Engineer: Which surface of the target does the binder cover?

Analyst: A patch of helices and loops, mixing acidic and hydrophobic side chains, on a DUF5615 domain-containing protein from Alphaproteobacteria. Every structure and binding outcome here is computed, not measured.

Engineer: The target sequence is: MLRLLLDECLSPTLVARAQARGVDATHVRFLGKAGYQDYNLIDIILAGEYCFVTNNARDFLKLFAEVEWHDGLVIILPQTRLAEQIVLFEAALDFVGGLDHTINRVVEVHSATDIRLSNLPPDELR

The starting antibody Fv is: VH: QVQLVQSGAEVKKPGASVKVSCKAFGYISIRAKTHWVRQAPGQGLEWVGWISFYPPLTNYAQKFQGRVTMTRDTSISTAYMELSRLRSDDTAVYYCARRELKKRYLDIWGQGTMVTVSS VL: DIQMTQSPSSVSASVGDRVTIACRASESILNILNWYQQRPGKAPQLLIYAASKLQSGVPSRFSGSGSGTDFTLTINSLQPEDFATYYCQQNVFNPSTFGGGTKLEIK

Analyst: H: and L: mark its heavy and light chains, each numbered sequentially. Target residues have no prefix. Each round is compared with the parent sequence, the best design so far.

Engineer: Is binding worse or better with H:I30L/L:N31K?

Analyst: Neither; predicted binding is about the same, so the parent sequence stays. Position H:30 makes no steady contact with either side chain. L:Asn31 rests against Arg126 and hydrogen-bonds to its backbone, whereas lysine lies against Leu125. That hydrogen bond seems dispensable.

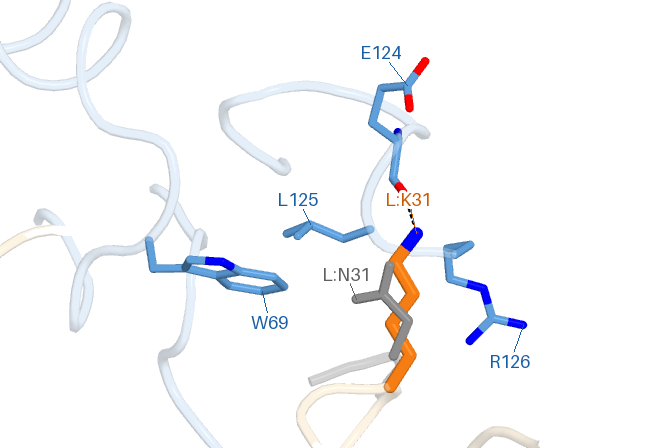
L:N31K near Trp69, Leu125 and Arg126, with the old side chain gray, the new one orange and target residues blue. Throughout, dashed lines are the polar contacts of just the one model drawn; the text goes by what most predictions agree on, which may be fewer bonds.

Engineer: Consider H:Y54S/H:R99Y. Does it raise, lower, or preserve binding?

Analyst: It roughly preserves predicted binding, and neither swap is kept. Position H:54 only grazes the target before and after. Tyrosine at H:99 gives up arginine's salt bridge to Glu49, and L:Asn94 loses its hydrogen bond to that glutamate. A new salt bridge between L:Lys53 and Glu68 may compensate.

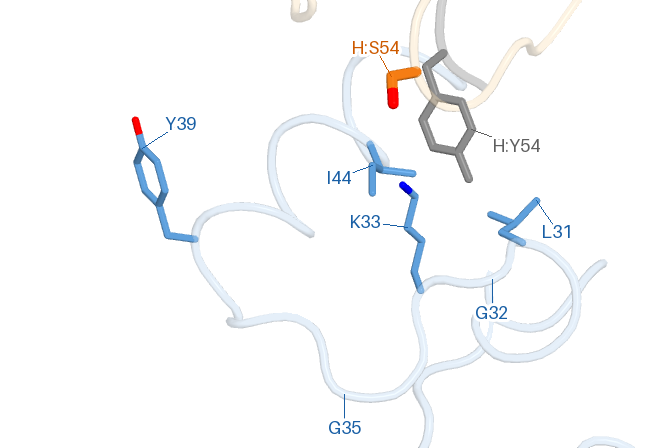
H:Y54S with target residues including Gly35, Tyr39 and Ile44.

Engineer: Say H:L57F/H:R99G goes into the binder. Gain, loss, or no real change?

Analyst: No real change is predicted, so the parent sequence stands. H:Leu57 only brushes Gly48 and Tyr50, while the larger phenylalanine settles against both, plus Leu31 and Ile44. Glycine at H:99 removes the Glu49 salt bridge. Better packing may offset that loss, though the two effects cannot be separated here.

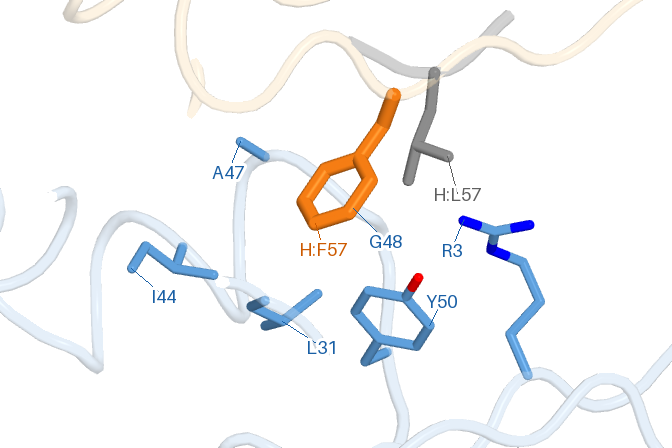
H:L57F with Leu31, Ile44, Gly48 and Tyr50 of the target.

Engineer: Is binding impaired by H:P55V?

Analyst: Not at all; predicted binding is enhanced, and this becomes the parent sequence. In the second heavy-chain binding loop, CDR-H2, proline touches Ile44. With valine the pose shifts, and the side chain meets Tyr36, Tyr39, Asp43 and Ala47. H:Pro56 also reaches both tyrosines, and H:Ser52 reaches Ala47. Trading proline's constrained ring for a small branched hydrophobe plausibly lets the loop sit more snugly.

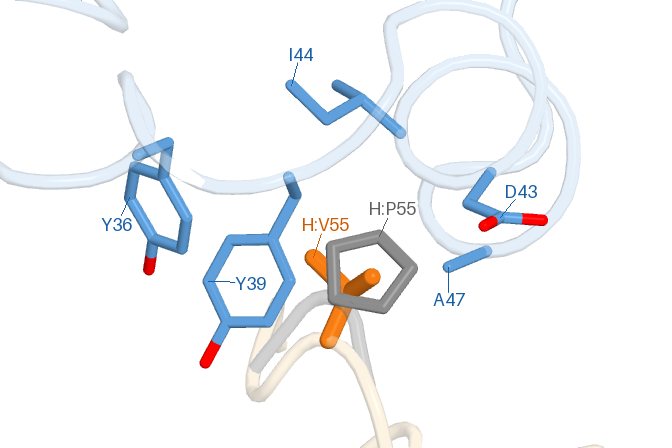
H:P55V near Tyr36, Tyr39, Asp43 and Ala47, with the old binder laid onto the new pose.

Engineer: Is binding worse or better with H:R31K/L:L30D?

Analyst: Neither, by prediction, and the swaps are dropped. Lysine at H:31 keeps arginine's salt bridge to Asp43, suggesting that either positive side chain serves. Aspartate at L:30 keeps leucine's contact with His101 and adds a hydrogen bond to it, without evident net benefit.

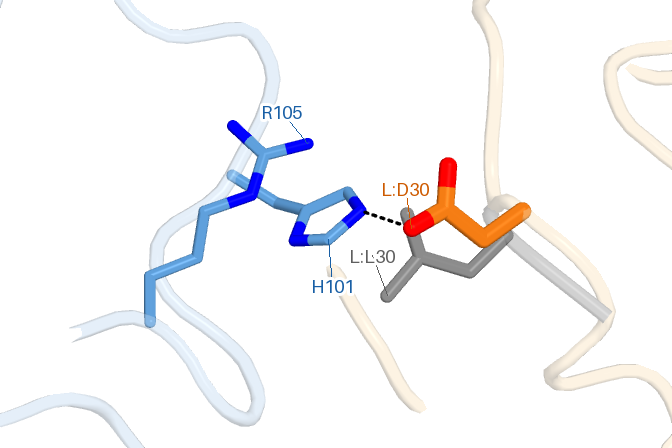
L:L30D near target His101 and Arg105, with the old binder laid onto the new pose.

Engineer: Consider L:N94D. Does it raise, lower, or preserve binding?

Analyst: It lowers predicted binding, so asparagine stays. In CDR-L3, L:Asn94 hydrogen-bonds to Glu49 and makes a backbone hydrogen bond with Met1. Aspartate has nearly the same shape, but loses both bonds and puts a negative charge beside Glu49. Repulsion is the likely cause, since earlier rounds lose the Glu49 hydrogen bond at no clear cost.

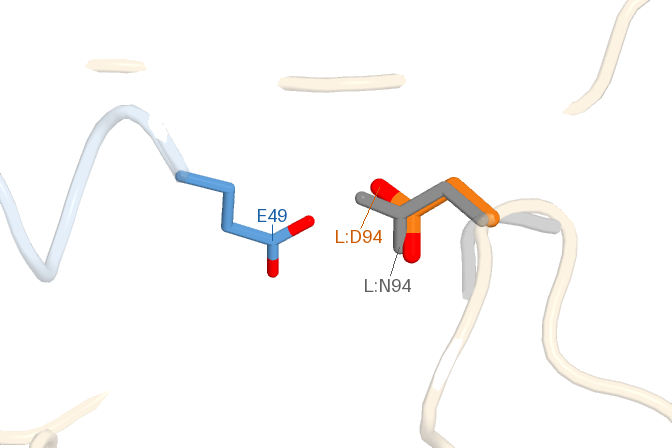
L:N94D beside Glu49, with the old binder laid onto the new pose.

Engineer: Say the binder carries H:W50Q/H:V55F. Gain, loss, or no real change?

Analyst: A large predicted loss, and the parent sequence stays. H:Trp50 lies against Gly48 and Glu49, while glutamine offers only a hydrogen bond to Glu49. The pose shifts, and phenylalanine at H:55 sits on Gly48 and Tyr50 instead of valine's patch. H:Pro56 also leaves Tyr36 and Tyr39. Too much bulk at H:55, the missing tryptophan ring, or both could be responsible.

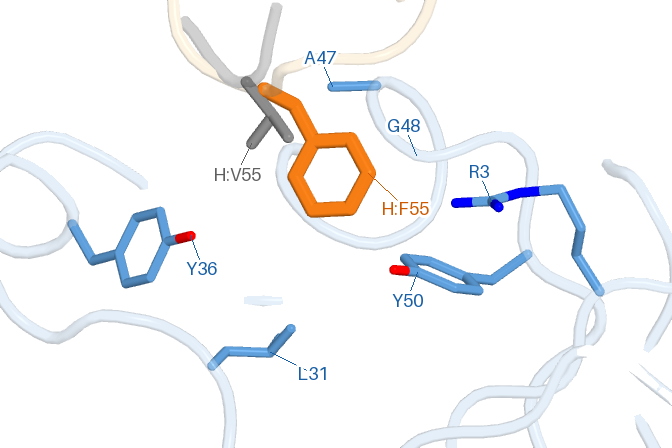
H:V55F near Tyr36, Ala47, Gly48 and Tyr50, with the old binder laid onto the new pose.

Engineer: Is binding impaired by H:R31Y/H:S52K?

Analyst: Yes, predicted binding is severely impaired, and neither swap is kept. In the parent sequence, H:Arg31 pairs with Asp43 and the small H:Ser52 sits against Ala47. The variant has no reliable placement on the target, so its contacts are unknown. Tyrosine cannot form the salt bridge and lysine may crowd Ala47, but either explanation is conjecture.

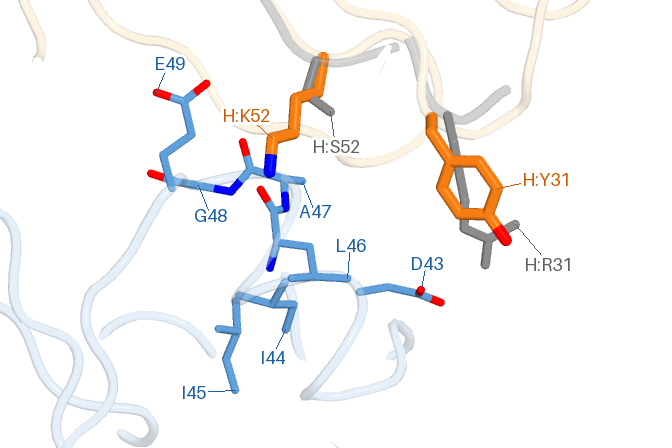
H:R31Y/H:S52K beside target residues Asp43 to Glu49, with the variant laid onto the earlier design's pose.

Engineer: Is binding worse or better with H:L57F/L:V92T?

Analyst: Better, as modelled, and both swaps enter the parent sequence. H:Leu57 touches Tyr36 and Ala47, whereas phenylalanine spreads across Ile44, Ala47, Gly48 and Tyr50. H:Lys33 and H:Tyr54 gain hydrogen bonds to the backbones of Leu46 and Asn40 respectively, though H:Val55 loses some packing. Threonine at L:92, shaped like valine, keeps the Ile103 contact. The broad ring on a largely nonpolar patch is an appealing explanation, but neither swap is tested alone.

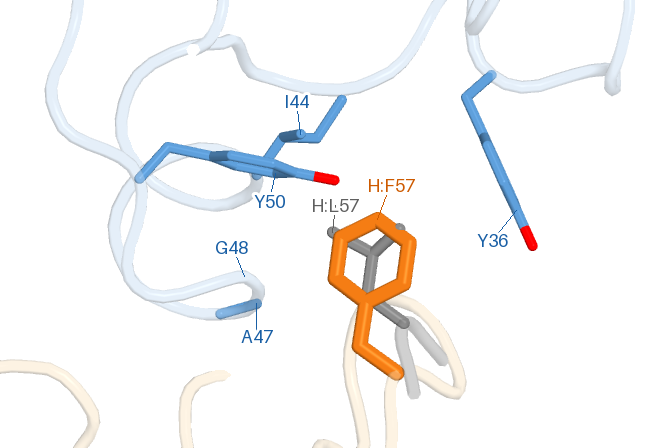
H:L57F with Tyr36, Ile44, Ala47, Gly48 and Tyr50.

Engineer: Consider H:R99Y/L:T92S. Does it raise, lower, or preserve binding?

Analyst: It sharply lowers predicted binding, so both swaps are discarded. Tyrosine at H:99 forfeits the Glu49 salt bridge, and serine at L:92, lacking threonine's methyl group, hardly reaches Ile103. H:Tyr54 also loses its bond to Asn40. Because replacing H:Arg99 is tolerated in earlier pairings, the salt bridge alone is an incomplete explanation. The Ile103 contact may matter, or this parent sequence may depend more on the arginine.

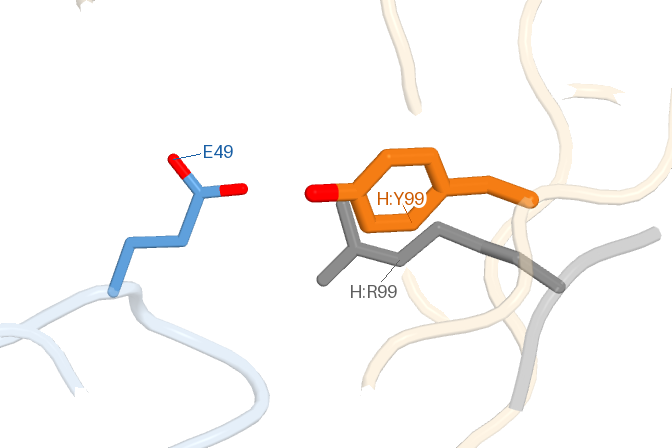
H:R99Y beside the target's Glu49.

Engineer: Say H:Y54R/L:L30D is introduced. Gain, loss, or no real change?

Analyst: A predicted loss, leaving the parent sequence unchanged. H:Tyr54 now nestles against Tyr39, Asn40, Asp43 and Ile44 and bonds to the Asn40 backbone, while arginine merely skims Asn40 and Asp43. Aspartate at L:30 trades packing on His101 and Ile103 for a salt bridge to Arg126. Since L:L30D is tolerated earlier, the lost tyrosine is the likelier cause. Its earlier replacement by serine comes when it has little contact to lose.

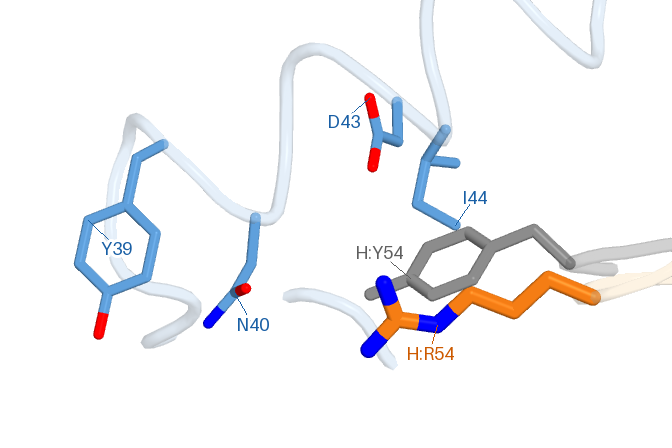
H:Y54R with Tyr39, Asn40, Asp43 and Ile44.

Engineer: Is binding impaired by H:Y105R/L:N31K?

Analyst: No, it is predicted to improve, and both swaps join the parent sequence. In CDR-H3, H:Tyr105 has no lasting contact, but arginine forms a salt bridge with Glu68. Nearby, H:Lys102 gains backbone-to-backbone hydrogen bonds with Glu68 and Trp69, and H:Lys103 leans on Glu68. Lysine at L:31 gives up asparagine's contact with Trp69 and finds no steady partner. The contacts suggest that charge pairing draws CDR-H3 onto this acidic loop, although the result belongs to the two swaps together.

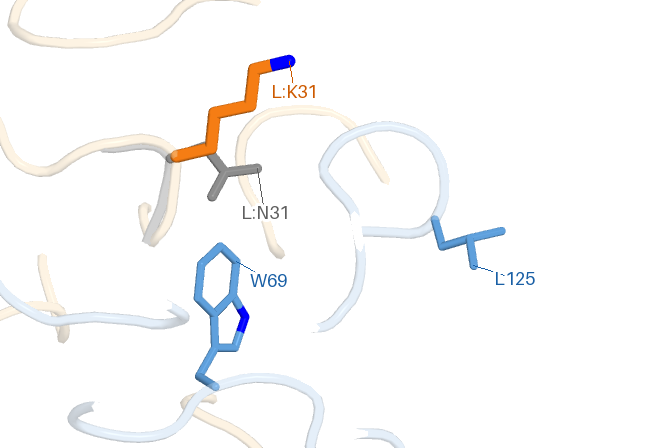
L:N31K with the target's Trp69 and Leu125.

Engineer: Is binding worse or better with H:F57L/L:N94L?

Analyst: Worse, in the prediction, so neither is carried forward. Leucine at H:57 keeps Tyr36 and Ala47 but lacks phenylalanine's reach to Ile44 and Gly48. Leucine's side chain at L:94 cannot hydrogen-bond to Glu49 as asparagine does, and only brushes it and Arg3. Either loss could contribute.

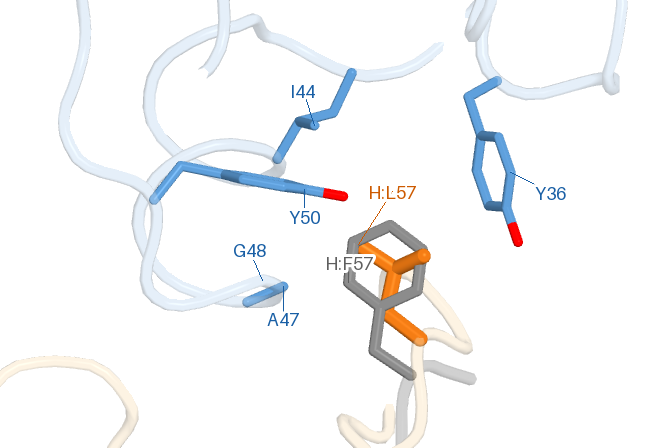
H:F57L with Tyr36, Ile44, Ala47, Gly48 and Tyr50.

Engineer: Consider H:K102E/H:R104L. Does it raise, lower, or preserve binding?

Analyst: It greatly lowers predicted binding, and the parent sequence stays. H:Lys102 lies along Leu46 and Val67 while its backbone bonds to Glu68 and Trp69; glutamate makes only glancing contact. H:Arg104 rests on Trp69 and pairs with Asp71; leucine holds neither. The pose shifts, and H:Tyr54 and H:Val55 lose Tyr39. Removing two positive charges and adding a negative one probably suits this acidic stretch poorly.

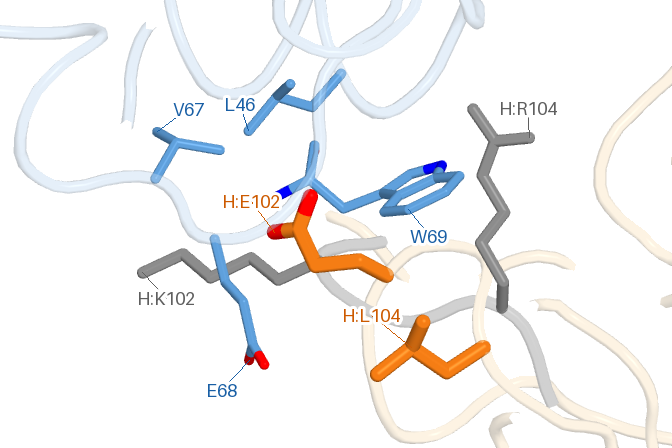
H:K102E/H:R104L near Leu46, Val67, Glu68 and Trp69, with the old binder laid onto the new pose.

Engineer: Which design comes out best overall?

Analyst: The one carrying H:P55V/H:L57F/H:Y105R/L:N31K/L:V92T, which is predicted to bind far better than the start, with a confidently modelled interface.

Its sequence is: VH: QVQLVQSGAEVKKPGASVKVSCKAFGYISIRAKTHWVRQAPGQGLEWVGWISFYVPFTNYAQKFQGRVTMTRDTSISTAYMELSRLRSDDTAVYYCARRELKKRRLDIWGQGTMVTVSS VL: DIQMTQSPSSVSASVGDRVTIACRASESILKILNWYQQRPGKAPQLLIYAASKLQSGVPSRFSGSGSGTDFTLTINSLQPEDFATYYCQQNTFNPSTFGGGTKLEIK

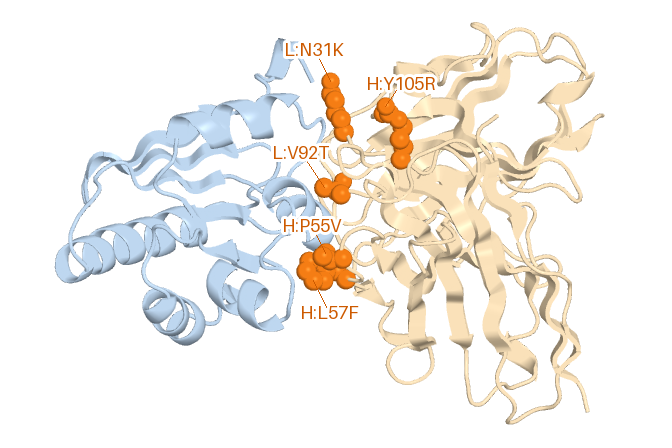
The whole final complex, with the target pale blue, the binder pale orange and side chains that differ from the start as orange spheres.

Engineer: What does this target want from a binder?

Analyst: The predictions favor positive side chains facing its acids: arginine or lysine at H:31 for Asp43, H:Lys33 and H:Arg99 for Glu49, H:Arg104 for Asp71, and H:Arg105 for Glu68. They also favor a neutral hydrogen-bond donor, asparagine, at L:94.

Across the surface from Tyr36 to Glu49, they favor a closely fitted CDR-H2, with aromatic rings at H:50, H:54 and H:57, a small serine at H:52 and a compact valine at H:55. H:Leu101 adds packing on Leu46 and Ala47, while L:Leu30 and L:Phe93 cover His101 and Ile103.

They disfavor a negative charge beside Glu49, a less positive CDR-H3, bulky replacements at H:52 or H:55, and the removal of well-seated rings. Only H:P55V and L:N94D are tested alone, so the other preferences are inferred from paired swaps and modelled contacts.